A lone tyrosine stands among the leucines and lysines of a mostly helical site on the target, an RNA polymerase sigma-70 region 4 domain-containing protein. The binder is a 64-residue minibinder that meets it with two helices. Every structure and outcome here is a computed prediction, and none comes from an assay.

Target sequence: MKNTYQLELNKIENKLVVGSAKLLSKVAEAVNDLQNKKPSTKEKQNLLEEIKVGLKAYQELEVLKLHFKGVPNKTIAIDFGLSEARISQLLKKTKAEWLK

Starting binder, which is the initial working design: MKRKSSAAMLTEILELIEILENGAAATTSKKKKKKEKKGGKEDNDAFIDYLLYMLNKVLKSAAA

A model of the two together, with the target as the first chain:
Amino acid sequence: MKNTYQLELNKIENKLVVGSAKLLSKVAEAVNDLQNKKPSTKEKQNLLEEIKVGLKAYQELEVLKLHFKGVPNKTIAIDFGLSEARISQLLKKTKAEWLK
Amino acid sequence: MKRKSSAAMLTEILELIEILENGAAATTSKKKKKKEKKGGKEDNDAFIDYLLYMLNKVLKSAAA
Repeated sequence: MKNTYQLELNKIENKLVVGSAKLLSKVAEAVNDLQNKKPSTKEKQNLLEEIKVGLKAYQELEVLKLHFKGVPNKTIAIDFGLSEARISQLLKKTKAEWLK
Repeated sequence: MKRKSSAAMLTEILELIEILENGAAATTSKKKKKKEKKGGKEDNDAFIDYLLYMLNKVLKSAAA
């Protein structure tokens, strides 16, 4: 059972990597539609909402990935241009969402 | 020329989207009470162009 902890970390890291890639792909599709499909005003608003939701989720996963690699909250905050308090809030939310 | 990480660009993009949404919802009273002309629409076009520029840079950086 000594390796159980490392197996759990690897599963979590793989899940986060897959989740990040999926979110980024959805955002890229929405950006392409916004750029190339001449959306109506309403369609533009819907596409921007998709991009916002997807990028927020992506940001949260990228923060969580750095956390599991052992990066201190202060360093994550500097890298993302956010406060340490904001990083702590994001980590609390994303741990609850992804570690269930 | 300043080099922004993709992480810092992500934060800026989210802020820009929030600004655009708040402008469209007309929740800001200071700018709206000052003037109501087509200048606001031209500002949105410039915002969208800059937003698309930033989005493409982040997506390109993340793919690398």

Would the A7L, E36K, L52I variant hurt the binder's grip? A7, in the binder's first helix, rests on target D79 and F80. Its loop residue E36 has no steady partner, and L52, in its second helix, meets target L34 and Q35. No, predicted binding holds steady, so the working design stays. L7 adds target E62, I52 keeps the same partners, and K36 remains free.

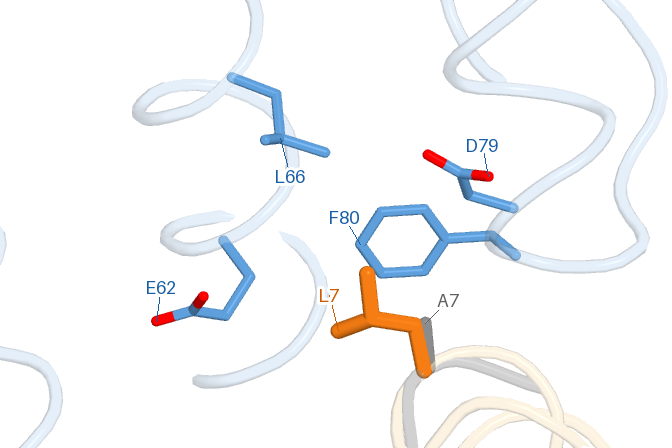
A7L near target E62, D79 and F80, with the old side chain gray, the new one orange and target residues blue. In every panel, a dashed line is a polar contact in that particular model; the text counts only contacts that most of the models share.

How do A7L, L59S and A62G alter recognition? Besides A7, these replace second-helix residues: L59 lies on target V27, A28 and V31, and A62 on target L24. Predicted recognition is about unchanged, and none is kept. S59 and G62 lose their contacts, but binder L51 settles against target V31 and I51, perhaps compensating.

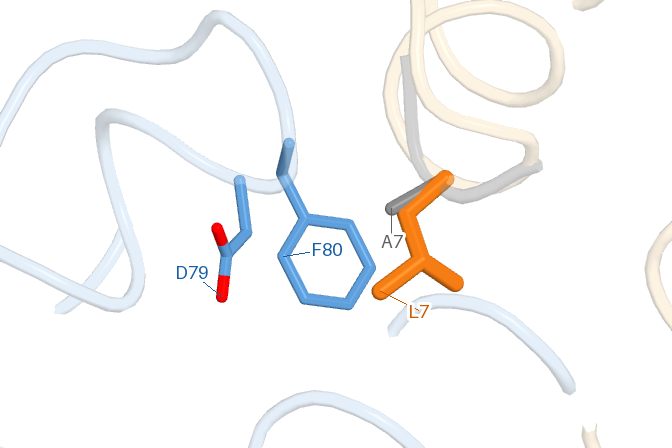
A7L beside target D79 and F80.

Does binding get worse or better with A7F and A8R? A7 touches target D79 and F80, while A8 shares a backbone hydrogen bond with D79. Most likely neither, the prediction says, and both are dropped. F7 reaches target E62, and R8 hydrogen-bonds to the target's I78 backbone. This edge seems to accept bulk without rewarding it.

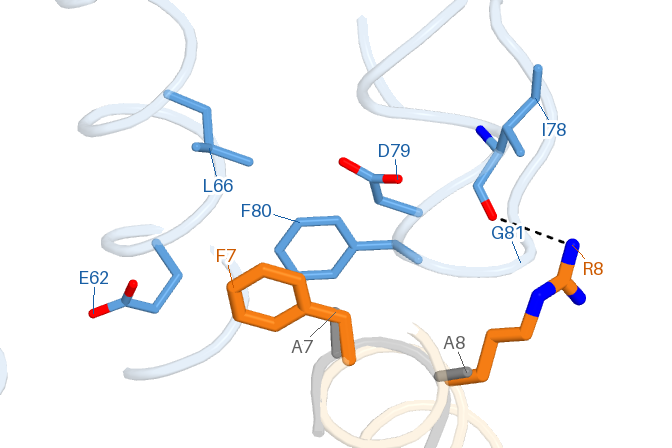
A7F and A8R near target E62, I78, D79 and F80.

Would L10K with L20F weaken the grip? In the first helix, L10 nestles against target L55, Y58 and Q59, and L20 against target L48. Yes, predicted binding is far weaker, and the pair is discarded. No reliable pose emerges. A charge on that largely nonpolar patch is plausibly costly, though F20 may contribute.

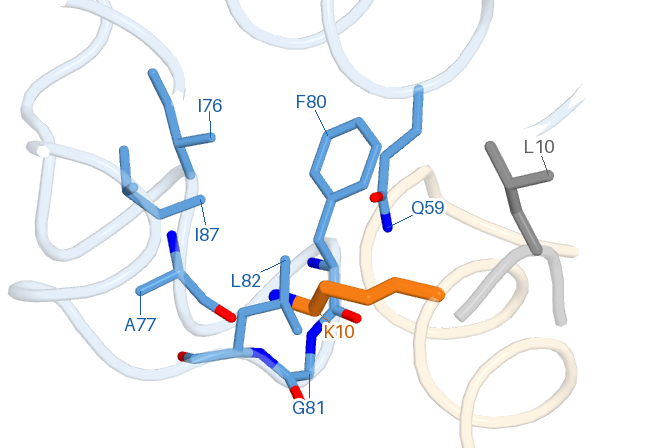
L10K laid onto the earlier pose, with target Q59, F80 and L82.

How do L14Y and L55K change recognition? Binder L14 touches target K52, L55, K56 and Q59, while binder L55 covers target V31, I51 and L55. Modelled recognition worsens greatly, so neither stays. The binder's placement becomes uncertain. Lysine among hydrocarbon side chains, or a tyrosine too large for its slot, could be responsible.

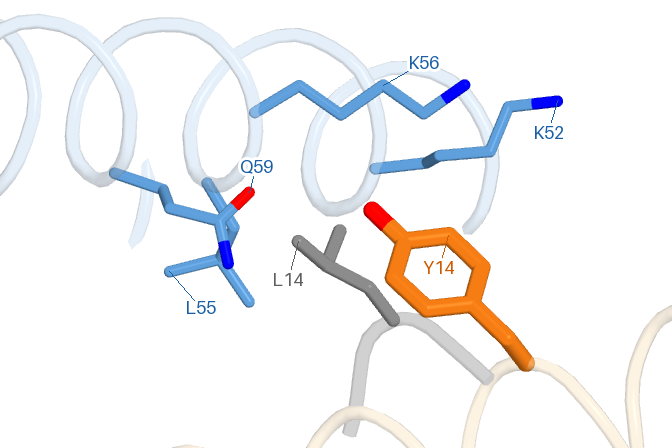
L14Y laid onto the earlier pose, with target K52, L55, K56 and Q59.

Is binding worse or better with A7R, L14I and K57V? A7 sits at the target's D79–F80 edge, L14 lies along target K52, L55, K56 and Q59, and K57 has no lasting contact. Predicted binding is much the same, and the working design stands. R7 forms a salt bridge with target D79. I14 retains only target L55 and K56, while binder I17 gains target L48 and I51, so gains may offset losses.

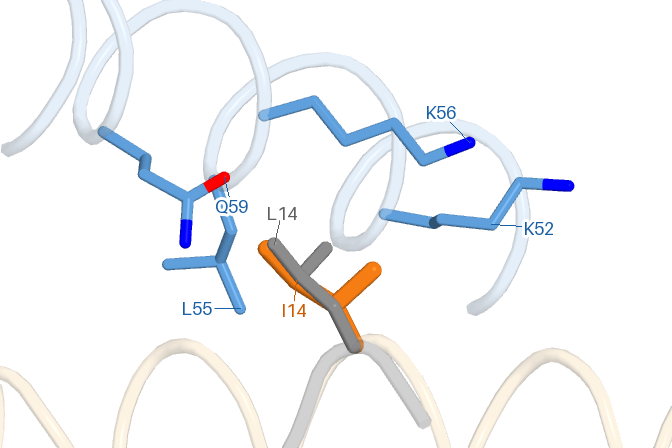
L14I among target K52, L55, K56 and Q59.

Would A7M, E21N and L59Y hurt the grip? A7 meets target D79 and F80, and L59 the patch around target V31. First-helix E21 pairs with target K52 but lies near the like-charged target E49. No, computed binding holds, and none is adopted. M7 adds target Y58 and E62, Y59 shifts to target L24, and N21 scarcely makes contact. Losing both an attraction and a repulsion may even out.

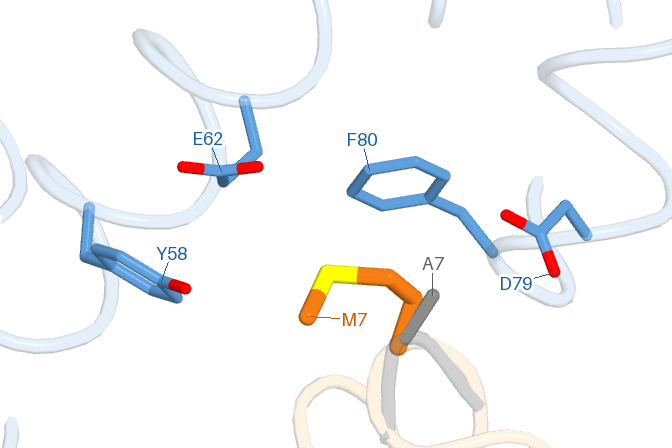
A7M near target Y58, E62, D79 and F80.

What do T11M and L14I do to recognition? Binder T11 hydrogen-bonds to target Q59 and the F80 backbone, one turn from L14 and its contacts around target L55. Predicted recognition worsens, and both are set aside. The pose is unreliable. Since L14I was tolerated earlier, suspicion falls on methionine, which lacks threonine's hydroxyl.

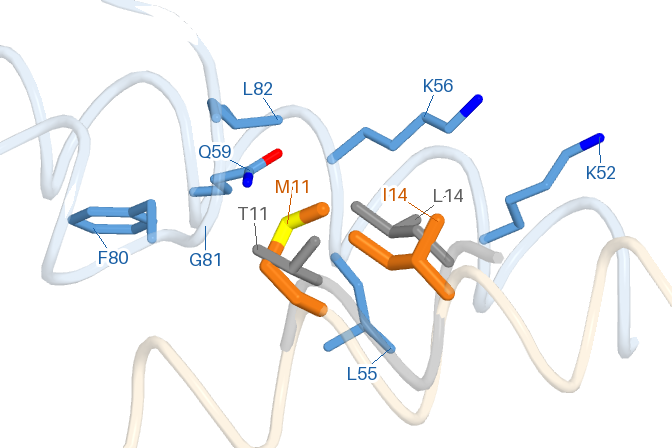
T11M and L14I near target K56, Q59 and F80.

Does binding get worse or better with L20F and L51F? Binder L20 leans on target L48, which second-helix L51 only grazes. Worse, by prediction, so the leucines stay. F20 keeps target L48 and F51 reaches target I51, but binder I13 and L14 lose their hold on target L55 and K52, respectively. The rings may nudge the first helix aside.

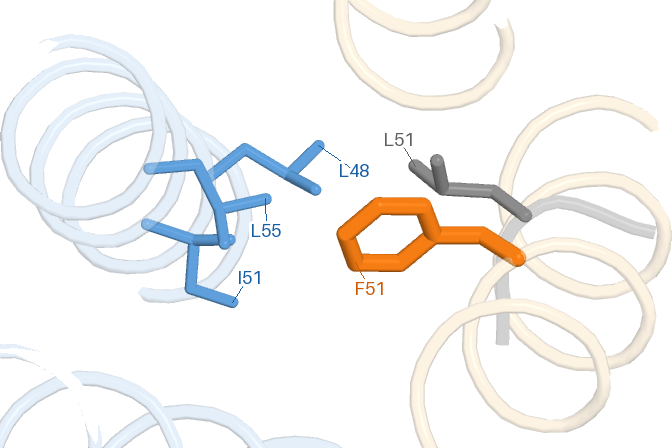
L51F near target L48, I51 and L55.

Would A7I with L51G hurt the grip? A7 rests on target D79 and F80, and binder L51 just brushes target L48. Yes, predicted binding drops sharply, and neither is retained. No dependable pose remains. Position 7 has accepted several larger residues, so the likelier cause is glycine, which may destabilise the helix and remove packing within the binder.

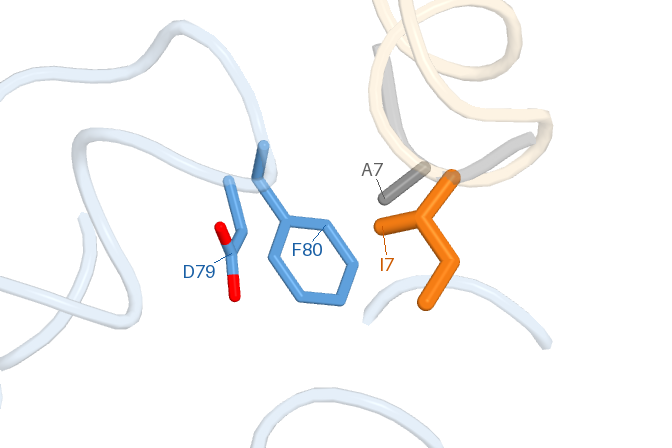
A7I beside target D79 and F80.

How do I17V, E18M and L20I alter recognition? Along the first helix, I17 touches target K52, E18 forms salt bridges with target K52 and K56, and L20 meets target L48. Modelled recognition worsens, and all three are dropped. V17 keeps its partner, but M18 and I20 hardly reach theirs. Lost charge pairing and looser packing could both matter.

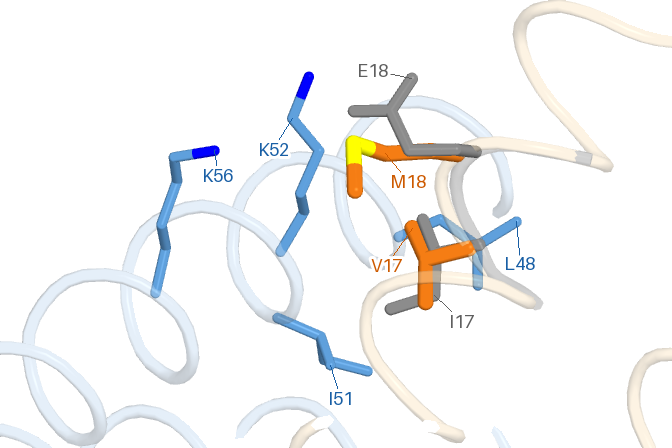
I17V and E18M near target L48, K52 and K56.

Is binding worse or better with E21S and L51Y? E21 sits between target E49 and K52, and binder L51 skims target L48. Worse is the prediction, and the working design is unchanged. With no trustworthy pose, contacts cannot explain this, although every replacement of binder L51 has come in a poorer variant.

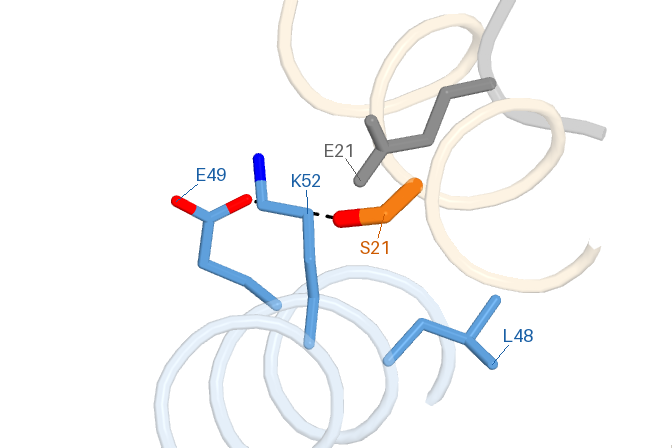
E21S near target L48, E49 and K52.

Would A8R, I48E and V58F hurt the grip? A8 bonds to the target's D79 backbone, while second-helix I48 and V58 have no steady partners. No, they are predicted to improve it, and all three enter the working design. E48 forms a salt bridge with target K44, and F58 lies against target L24, L55 and Y58. R8 makes only glancing contact, so the new charge pair and ring packing are the likelier contributors.

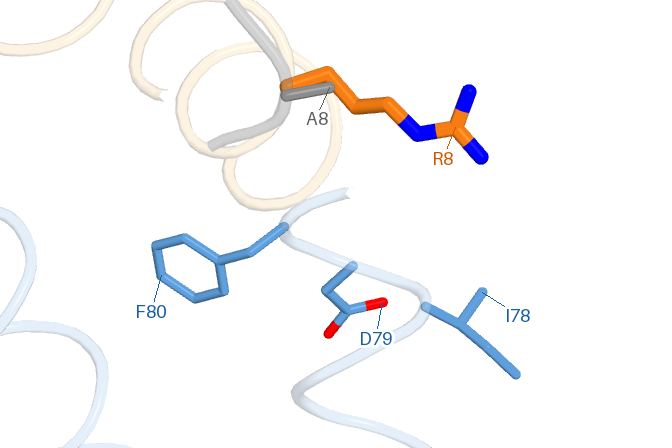
A8R beside target I78, D79 and F80.

How do E21Q and A24I alter recognition? E21 still faces both target K52 and E49, and A24, a turn further along, touches nothing consistently. Predicted recognition improves, and both are carried forward. Q21 hydrogen-bonds to target Q45, E49 and K52, while I24 lies on target K44 and Q45. A neutral amide can partner either charge, and glutamine seems to have the reach that asparagine and serine lack, though I24 may share the credit.

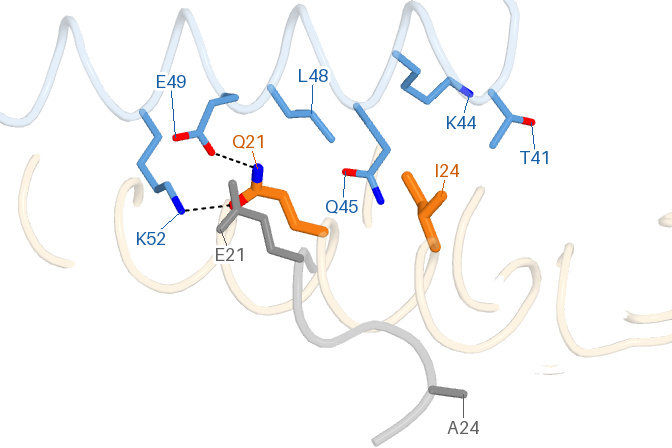
E21Q and A24I near target K44, Q45, E49 and K52.

Does binding get worse or better with R8Q and I24F? R8 grazes target I78, D79 and F80, and I24 rests on target K44 and Q45. Worse, according to the prediction, so neither stays. Q8 remains peripheral. F24 adds target T41 and L48, but binder Q21 loses target Q45 and L48, suggesting that the ring crowds its neighbour.

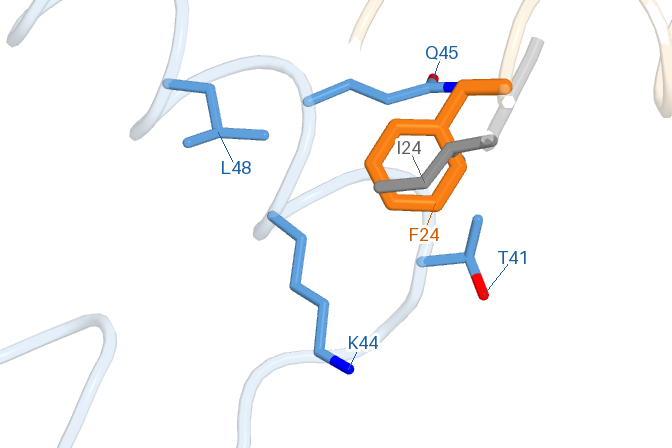
I24F among target T41, K44, Q45 and L48.

Would A7M, L10V and Q21N hurt the grip? A7 now touches target F80, L10 covers target L55, Y58 and Q59, and Q21 bridges target Q45, E49 and K52. Yes, predicted binding weakens, and the variant is discarded. M7 gains target Y58 and E62, but V10 and N21 barely make contact. Each is a carbon shorter than before, probably too short.

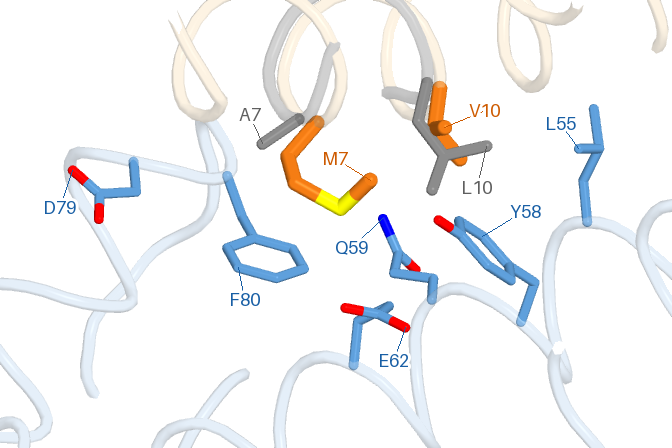
A7M and L10V near target L55, Y58, Q59 and F80.

How do K4R, L14I and T28E alter recognition? At opposite ends of the first helix, K4 brushes target D79 and T28 brushes target T41. Between them, L14 meets target K52, L55 and K56. Predicted recognition improves, and all three join the working design. R4 forms a salt bridge with target D79, E28 settles on target T41, and I14 keeps target L55 and K56. As L14I brought no gain in earlier combinations, the firmer helix ends are the likelier explanation.

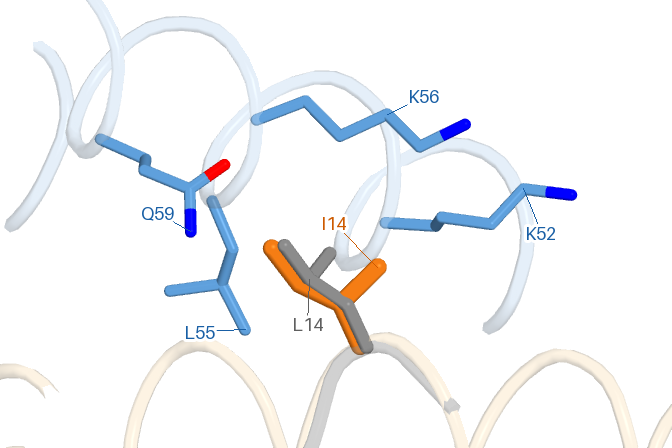
L14I beside target K52, L55 and K56.

That variant is the best overall, with a confidently modelled interface and far better predicted binding than the start. It carries K4R, A8R, L14I, E21Q, A24I, T28E, I48E and V58F.

Final binder: MKRRSSARMLTEIIELIEILQNGIAATESKKKKKKEKKGGKEDNDAFEDYLLYMLNKFLKSAAA

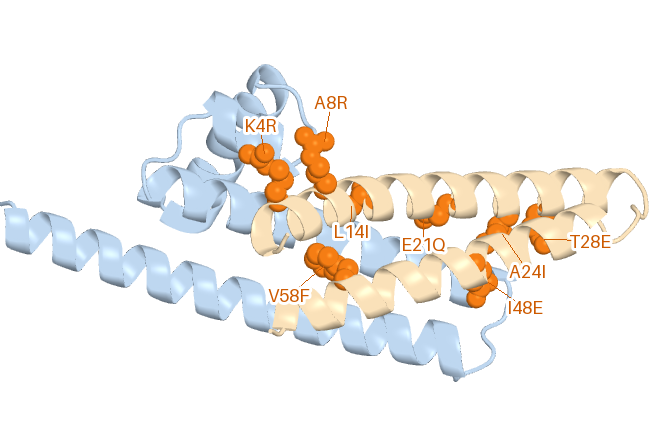
The final complex, with the target pale blue, the binder pale orange and side chains that differ from the start as orange spheres.

The predictions favor a nonpolar centre over target V31, L48, I51, L55 and Y58: leucines at binder 10, 20 and 55, isoleucine at 17, leucine or isoleucine at 14, and phenylalanine at 58. Leucine is also preferred at binder 51, despite its slight contact. Around this centre they favor matched polar partners: binder T11 for target Q59 and the F80 backbone, binder Q21 between target E49 and K52, glutamates at binder 18 and 48 for target K56 and K44, and arginines at binder 3 and 4 for target D79. Isoleucine suits binder 24, while positions 7 and 59 appear forgiving.

Because substitutions came in groups, individual preferences remain inferences. The predictions argue against lysine at binder 10 or 55, glycine at 51, rings at 14, 20, 24 or 51, and shorter side chains in place of binder L10 or Q21.